# Nanobody changes against a class I SAM-dependent methyltransferase, one design at a time

The target is a class I SAM-dependent methyltransferase, and the binder is a nanobody.

Target sequence: MAQDPEKFDSAMATWQEWQDAPWGRLRYTLAEANLVRHLDEGSGGGPLRILDLAGGDGGDALRLAARGHHVTVVDLAPAMLAAAEARAVERGLADRVSCLLSDVHALPAEIADGGFDVVLCHNLLQYVDDVPGTLATALAPLKEGGLFSVMAINRHSAPLNVAVRQLDPAAALVALDGDRLRNEMFDSELTLHTAEEIMPVLGELGCREVRHYGIRSFCDYLTDDARKYDPAYYADLERLELATTARAPYMHTARLFQLTARKGPAS

Starting nanobody, the first template (residues are numbered straight along the chain, not by an antibody scheme): QVQLVESGGGLVQPGGRLRLSCAASGFDISFYGVQWYRQSPGTERELVAAIGISPGRTDYGDSVKGRFTISRDNAKTTVYLEMNSLKPEDTATYYCSAFRDADEYWGRGTQVTVSS

Here is the predicted structure of the unmutated complex.
Amino acid sequence: MAQDPEKFDSAMATWQEWQDAPWGRLRYTLAEANLVRHLDEGSGGGPLRILDLAGGDGGDALRLAARGHHVTVVDLAPAMLAAAEARAVERGLADRVSCLLSDVHALPAEIADGGFDVVLCHNLLQYVDDVPGTLATALAPLKEGGLFSVMAINRHSAPLNVAVRQLDPAAALVALDGDRLRNEMFDSELTLHTAEEIMPVLGELGCREVRHYGIRSFCDYLTDDARKYDPAYYADLERLELATTARAPYMHTARLFQLTARKGPAS
Amino acid sequence: QVQLVESGGGLVQPGGRLRLSCAASGFDISFYGVQWYRQSPGTERELVAAIGISPGRTDYGDSVKGRFTISRDNAKTTVYLEMNSLKPEDTATYYCSAFRDADEYWGRGTQVTVSS
């Protein structure tokens, strides 16, 4: 949550429309699918307490709340949290979603020591300077044996995305070595990461059972975006994405990577 | 091969009007959110107007509300900024930007000068 709250508020309507597009829907569908395979392993199948760091307008949180879990959404943007609350009410999930206006680096003690079953850190790392420090902070509220999920834009996808969408090998070559993007809509600079850079950090922080998933391994490379709005085509695309999210080599160049891990014993 | 090209700028008297175009080549702008920004020398870039993928999803900076209209023609892969009741304060280089996820494409800008 390094974004300017006022600037972010002015772009809210465009952001929500983006989430409803095929590529936005796939991002949420895949993230949920990958989490679900792990959700019952540590708790015996009961409702889980989930912390969604920089969770925005609740795209992940509402899906998990619909499964019976209790989700706390933390975000720095008041308009995002207001939207998350409104969406929760609209869907009958207000008793399972809590919102907290806070910087993820300055969590209240009751959250930081909260012993959550699951912590999500989705699309936050692009905005931070200290990745190991941020991950350590994100892991602190997670109980021993709890599930951690981190998602970020995959640096490996950049040259492929440029090559396929721009048909420009010179631009793709430049993208091959780039690790930063400027995002004028949100007045922010994004740092691109790779799964192989983040996995050792999770290991150094005591995480175990790290799993790597690709988010949109095919969608962004299929350039006929109009077809994605056709329900039959979308259904086939969704099935393809679900089939390849955990499948090498396809996951390695997906638009985003998602890593799940279990918090190890305190040392 | 990917380009956004702004056109339609120029010199106009106060109270006049201009229509800026942002034409895309090498990609289908219809599936991108689009914003117009402006910048005068020595100032920071200012968001002027934004349009979503869906028709009618628009937003405007306070200084241009009621005077400027953003629109899109997806068949022509072009986004427009209709500027009415122009003031000297509207003098700037105007840029269009197409945004999707973390990808941004920018044009080189078109100059608008409002003076008598």

Nobody has measured binding for any of this: the structures and the better-or-worse calls are all computed predictions.

## F31P with F99M

This design changed two phenylalanines. In the template, F31 in CDR1 lay against the target's W23, D225, A226 and Y229, while F99 in CDR3 sat on N183, M185 and F186. With F31P and F99M engineered in together, the target was predicted to find the nanobody a looser partner, so the template stayed. Neither new side chain could be placed reliably. Both changes removed an aromatic ring from a contact surface, which may be the cause, but the pair can't be separated.

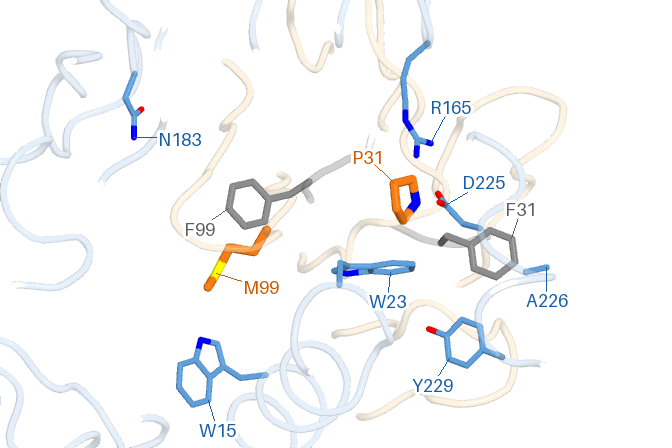
The F31P and F99M changes, old side chains gray, new ones orange and the target's residues blue, including W23, N183, D225 and Y229. In every panel, a dashed line is a polar contact in that particular model; some don't hold up in repeat predictions, and the text doesn't count them.

## G52S

G52 in CDR2 made only marginal contact with the target's E17. Under G52S, the interface was predicted to become stronger, and this design became the template. S52 now rested on the target's A13. Elsewhere, R57 lost its hydrogen bond to the backbone of A13, F99 lost M185, and E104 lost its packing on N183. The gain probably came from the small side chain filling space that glycine left empty, though the contact list alone doesn't show why that outweighed the losses.

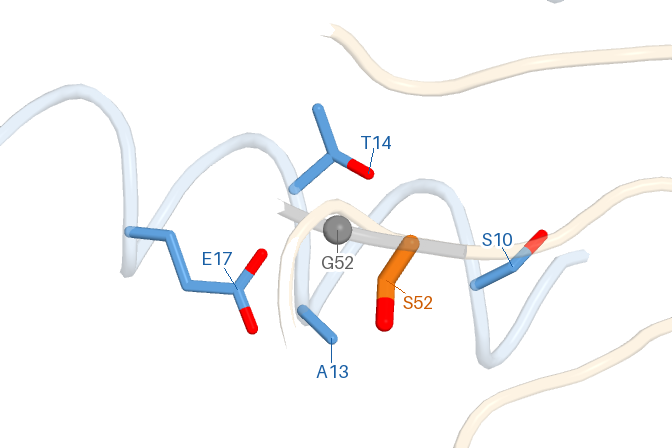
The G52S change beside the target's S10, A13, T14 and E17.

## D59W with Y105N

D59, at the end of CDR2, packed on the target's F8 and S10 and hydrogen-bonded to S10 and to the backbone of D9 and S10. Y105 in CDR3 packed on Q166. Compared with the template, D59W plus Y105N was predicted to reduce affinity for the target by a large margin, so the template was kept. Neither new residue had a dependable position. Tryptophan can't replace an acid's hydrogen bonding, which may have contributed, but the loss at Y105 is tangled up with it.

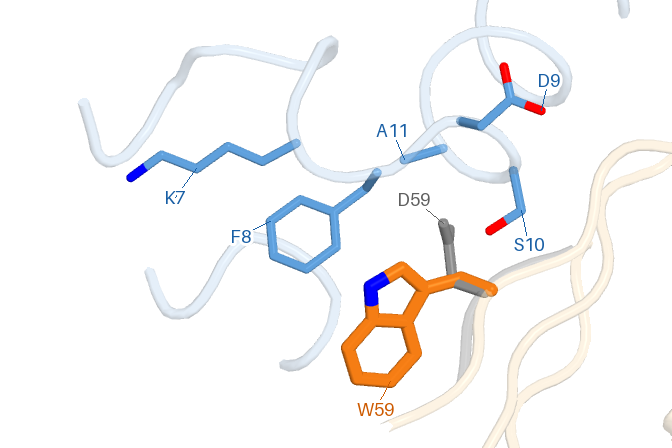
The D59W change, laid onto the earlier design's pose, near the target's K7, F8, D9 and S10.

## D101I with Y105Q

D101 in CDR3 packed on the target's W18 and formed a salt bridge with R216, though it also sat close to D220, another negative charge. Y105 again packed on Q166. So, the D101I and Y105Q variant versus the template: the variant was predicted to bind far weaker, and it was dropped. Neither replacement was placed with confidence. This was the second pairing to swap the ring at 105 for an amide, which may matter, but neither pairing isolates it.

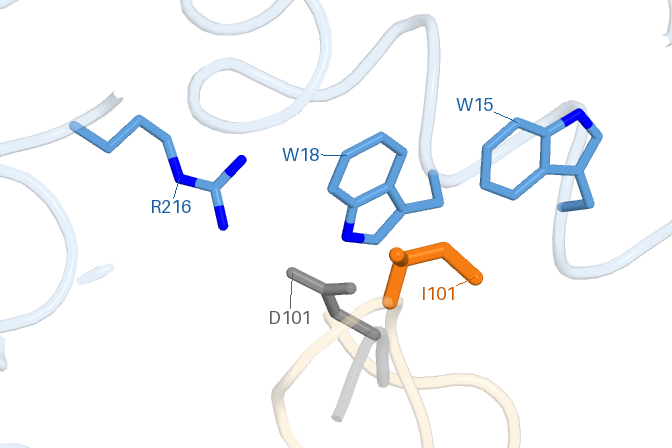
The D101I change near the target's W15, W18 and R216.

## S54N

S54 in CDR2 held the target's E17 twice, with one hydrogen bond from its backbone and another from its side chain. With S54N engineered in, the target was predicted to find the nanobody a looser partner, and the template stayed. N54 kept the backbone hydrogen bond but lost the side-chain one. As a single change, this points to the small hydroxyl suiting E17 better than the bulkier amide.

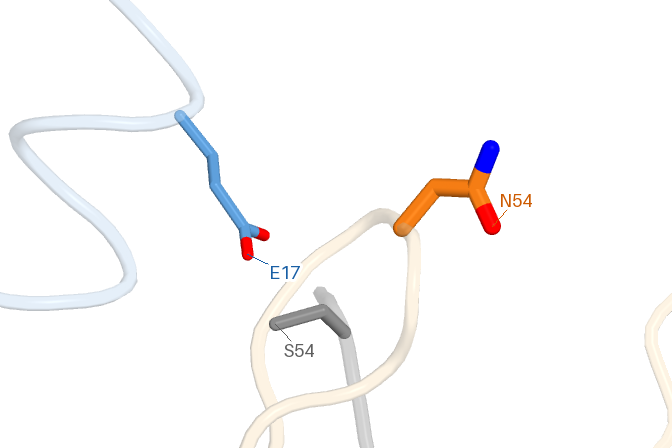
The S54N change beside the target's E17.

## A50N

A50, at the start of CDR2, only grazed the target's S10 and M185. Under A50N, the interface was predicted to become weaker, so alanine remained in the template. The asparagine had no reliable placement, and the contacts don't explain the drop.

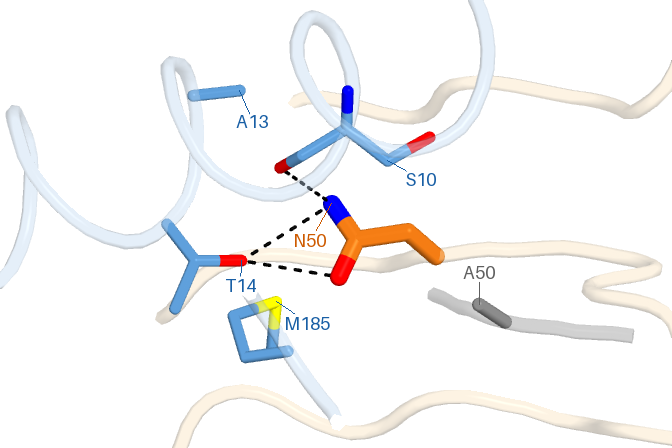
The A50N change near the target's S10, A13, T14 and M185.

## R100Q

R100 in CDR3 packed on the target's W23 and made a salt bridge with D225, despite having the like-charged R165 nearby. Compared with the template, R100Q was predicted to reduce affinity for the target severely, and it was not carried forward. Q100 couldn't be placed confidently, but glutamine has no charge, so it can't make that salt bridge. Losing it is the likeliest reason.

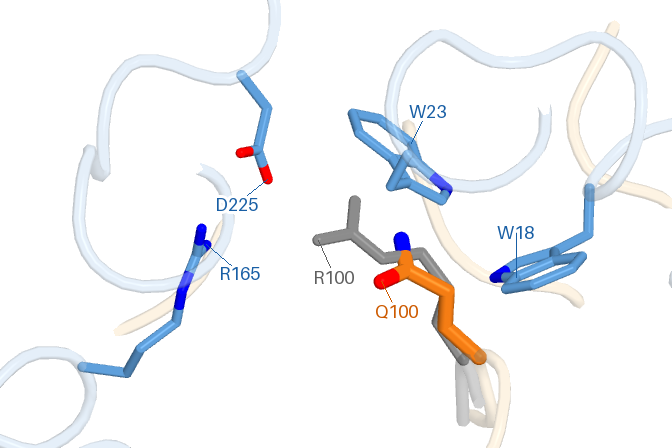
The R100Q change among the target's W18, W23, R165 and D225.

## F31L, S54G and D59G

Three contact residues were trimmed at once: F31 on W23, D225, A226 and Y229; S54 with its two hydrogen bonds to E17; and D59 with its packing on F8 and S10 and its hydrogen bonds around D9 and S10. So, the triple variant versus the template: the variant was predicted to bind far weaker, and the template held. None of the new residues was positioned reliably. Less ring surface and fewer polar groups probably both hurt, in unknown proportions.

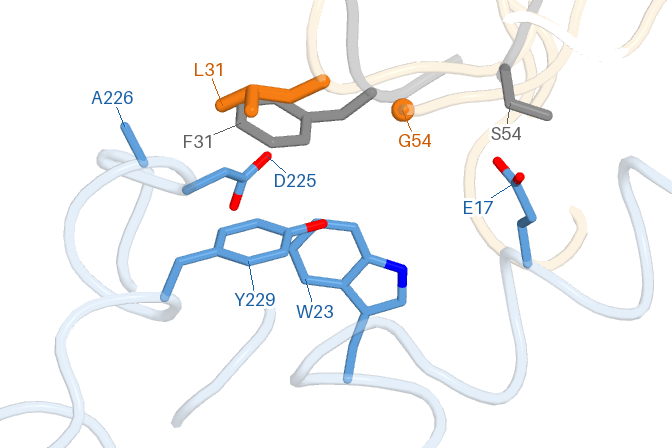
The F31L and S54G changes near the target's E17, W23, D225, A226 and Y229.

## D101W with A102L

At this point D101 still packed on W18, paired with R216 and sat near D220. Its neighbor A102 barely met the target's I153, L181 and R255. With D101W and A102L engineered in, the target was predicted to find the nanobody a tighter partner, and the pair entered the template. W101 spread over W15, W18, N123, M185, F186 and L256. L102 packed on I153, L181 and R255, and its backbone hydrogen-bonded to R255. F99 regained M185, and E104 gained a hydrogen bond to the backbone of E184. The extra nonpolar surface likely outweighed the lost salt bridge, but the two changes share the credit.

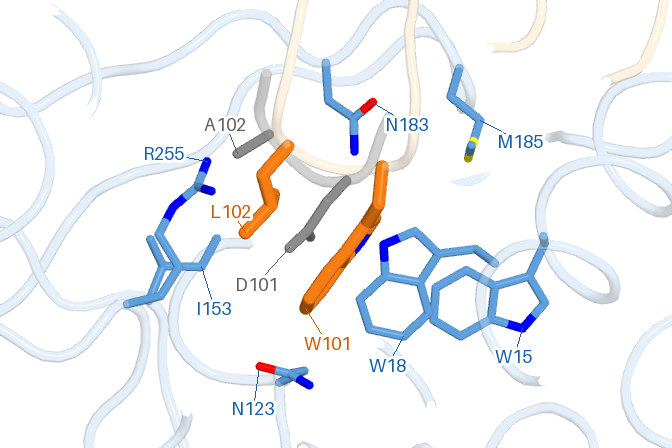
The D101W and A102L changes among the target's W15, W18, N123, I153, M185 and R255.

## D59Y

D59 now packed on F8 and D9, with hydrogen bonds to S10 and to the backbone of D9 and S10, although D9's like charge was close. Under D59Y, the interface was predicted to become weaker, and the template kept D59. Y59 packed on E6 and K7 instead. L47 moved from F8 to K7, S52 lost S10, and W101 lost M185. The likely cost was the acid's set of hydrogen bonds, which the tyrosine didn't replace here.

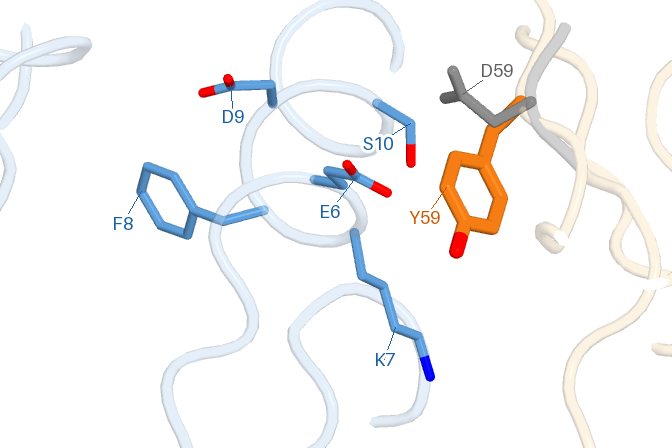
The D59Y change near the target's E6, K7, F8, D9 and S10.

## P55G

P55, in the CDR2 loop, had no lasting contact with the target. Compared with the template, P55G was predicted to enhance affinity for the target, and it was carried forward. G55 touched nothing either, but the side chain of neighboring S54 gained a hydrogen bond to E17. Glycine is more flexible than proline, so the loop may have settled better around E17.

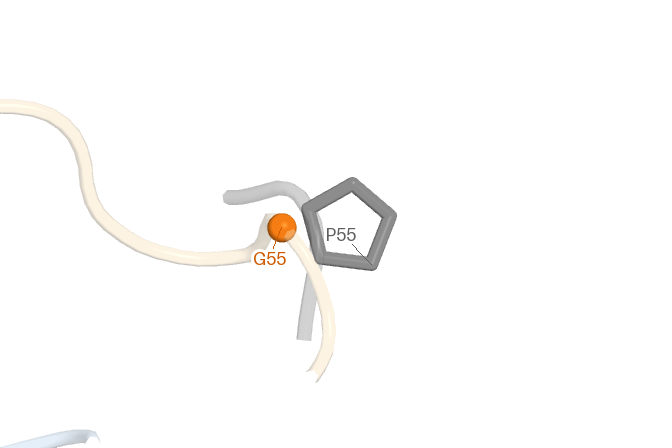
The P55G change, with no target residue close enough to be drawn.

## G56S

G56, next along the same loop, also had no steady contact. So, the G56S variant versus the template: they were predicted to bind about the same, and the template kept glycine. S56 did form a hydrogen bond to E17. Since S54 already bonded to that residue, one more polar contact may have added little.

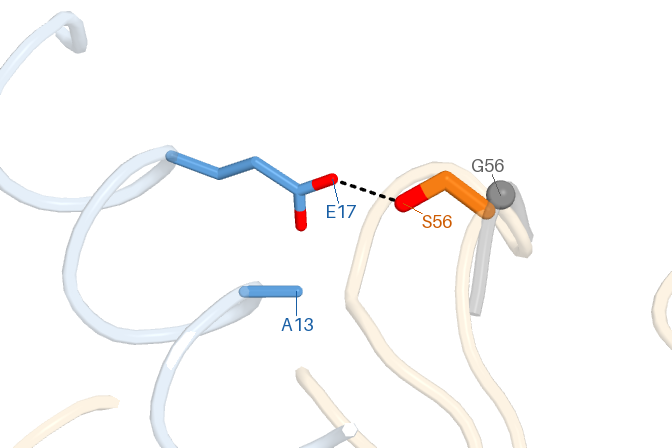
The G56S change near the target's A13 and E17.

## A50R, D59Y and E104S

A50 barely reached S10. D59 packed on D9 and hydrogen-bonded to S10's side chain and backbone, with D9's like charge nearby. E104 in CDR3 hydrogen-bonded to the backbone of E184 while sitting close to that residue's own negative charge. With all three changes engineered in, the target was predicted to find the nanobody a tighter partner, and this design became the template.

R50 hydrogen-bonded to S10 and to the backbone of K7, despite K7's like charge. Y59 packed on D4, E6 and K7 and hydrogen-bonded to D4. S104 made only slight contact with Q166 and E184. F99 gained E184, Y105 gained a hydrogen bond to the backbone of R165, and S52 lost A13. D59Y had looked worse alone, so the benefit probably depended on its companions or on the altered loop; which one is unresolved.

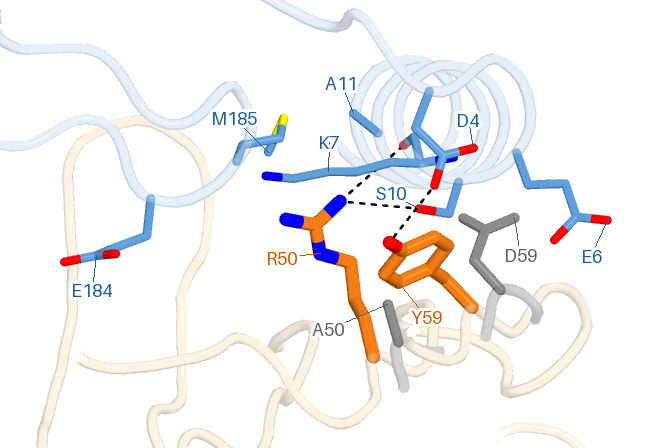
The D59Y and A50R changes near the target's D4, E6, K7, S10 and E184.

## R50A, Y59D and W101G

This design put back the earlier residues at 50 and 59, giving up R50's hydrogen bonds at K7 and S10 and Y59's contacts with D4, E6 and K7. It also removed W101, which packed on W15, W18, N123 and L256. Under these changes, the interface was predicted to become weaker, and the template stood. D59 recovered its contacts with F8, D9 and S10, but G101 hardly met W18 and N183. K65 lost a salt bridge with E6, and L102 lost its backbone hydrogen bond to R255. The missing indole surface is a plausible cause, though not an isolated one.

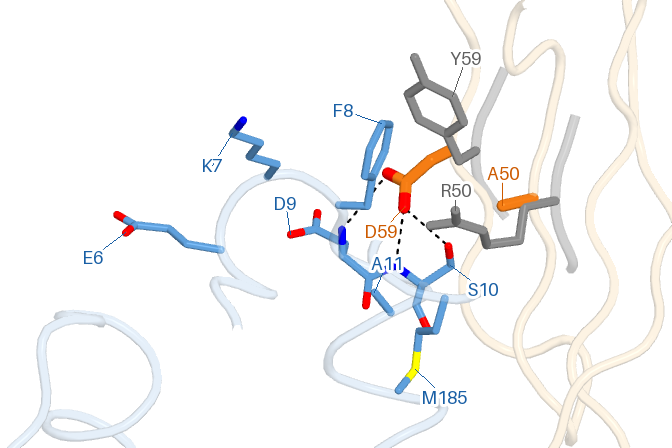
The Y59D and R50A changes near the target's E6, K7, F8, D9 and S10.

## R100Y

R100 packed on W18 and W23 and kept its salt bridge with D225, with R165 still close. Compared with the template, R100Y was predicted to reduce affinity for the target drastically, so arginine stayed. Y100 still packed on both tryptophans and even hydrogen-bonded to W23, but the salt bridge was gone. W101 also lost W15, and L102 lost its backbone hydrogen bond to R255. As with glutamine, the missing positive charge is the likeliest reason.

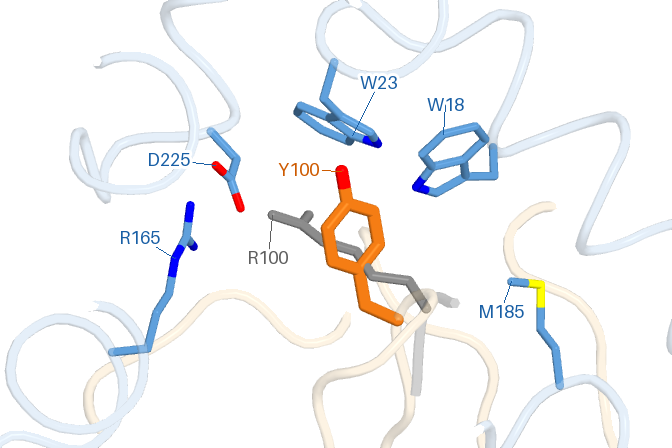
The R100Y change among the target's W18, W23, R165 and D225.

## I53S, W101G and S104D

I53 in CDR2 packed on T14 and E17, with a backbone hydrogen bond to E17. W101 covered W15, W18, N123 and L256, and S104 lightly touched Q166 and E184. So, the triple variant versus the template: the variant was predicted to bind far weaker, and it was not adopted. S53 hydrogen-bonded to E17 through both backbone and side chain, but its packing was gone. G101 scarcely met W18, and D104 had no steady contact. F31 also lost W23 and D225. Lost nonpolar surface probably mattered most, but the shares can't be assigned.

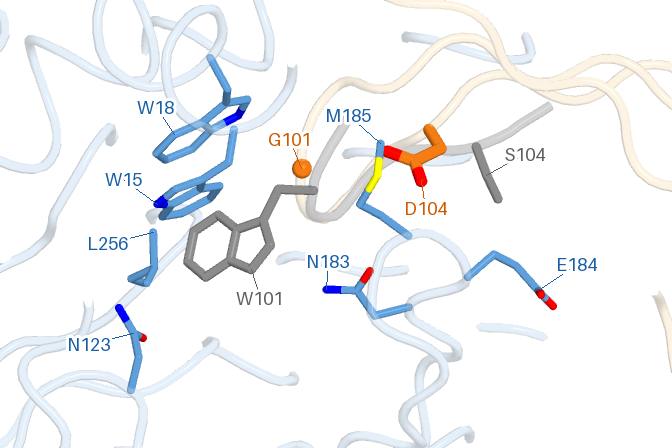
The W101G and S104D changes near the target's W15, W18, N123, E184 and L256.

## The design left standing

The best design was the template built from G52S, D101W with A102L, P55G, and then A50R, D59Y and E104S. It was predicted to bind far more tightly than the starting nanobody.

Final sequence: QVQLVESGGGLVQPGGRLRLSCAASGFDISFYGVQWYRQSPGTERELVARISISGGRTYYGDSVKGRFTISRDNAKTTVYLEMNSLKPEDTATYYCSAFRWLDSYWGRGTQVTVSS

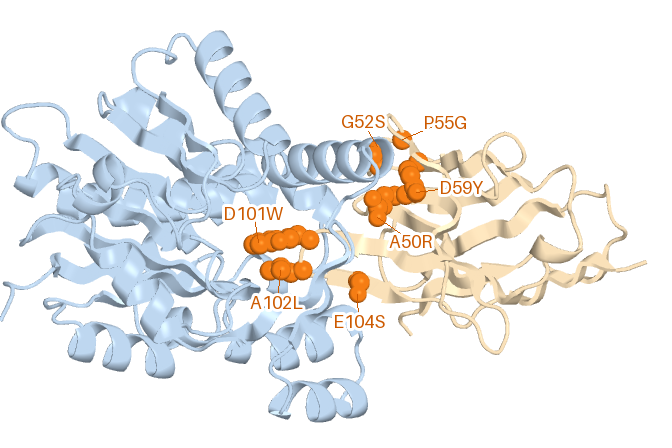
The whole final complex, target pale blue and nanobody pale orange, with the side chains that differ from the start as orange spheres.

## What this target wants from a binder

The clearest lesson is at position 100. The predictions favor arginine, which packs by W18 and W23 while pairing with D225; an uncharged amide and an aromatic ring both did far worse there as single changes.

Next door, they favor broad nonpolar surface: tryptophan at 101 over W15, W18 and L256, and leucine at 102 against I153 and L181. These two arrived together, and glycine at 101 appeared only in weaker combinations, so the support is good but shared. Phenylalanine at 31 and tyrosine at 105 also look worth keeping, with the same caution.

Around E17, the predictions favor a compact CDR2 loop, with serine at 52 and 54 and glycine at 55. Isoleucine at 53 seems useful for its packing, but it was never tested alone. An extra hydroxyl at 56 brought no predicted gain.

Positions 50 and 59 depend on context. Arginine and tyrosine worked there alongside serine at 104, yet tyrosine at 59 was worse alone in an earlier template. They are best treated as a set.

What to avoid, on these predictions, is giving up the charge at 100, stripping large side chains from the tryptophan-rich surface, or counting hydrogen bonds as if each one added affinity.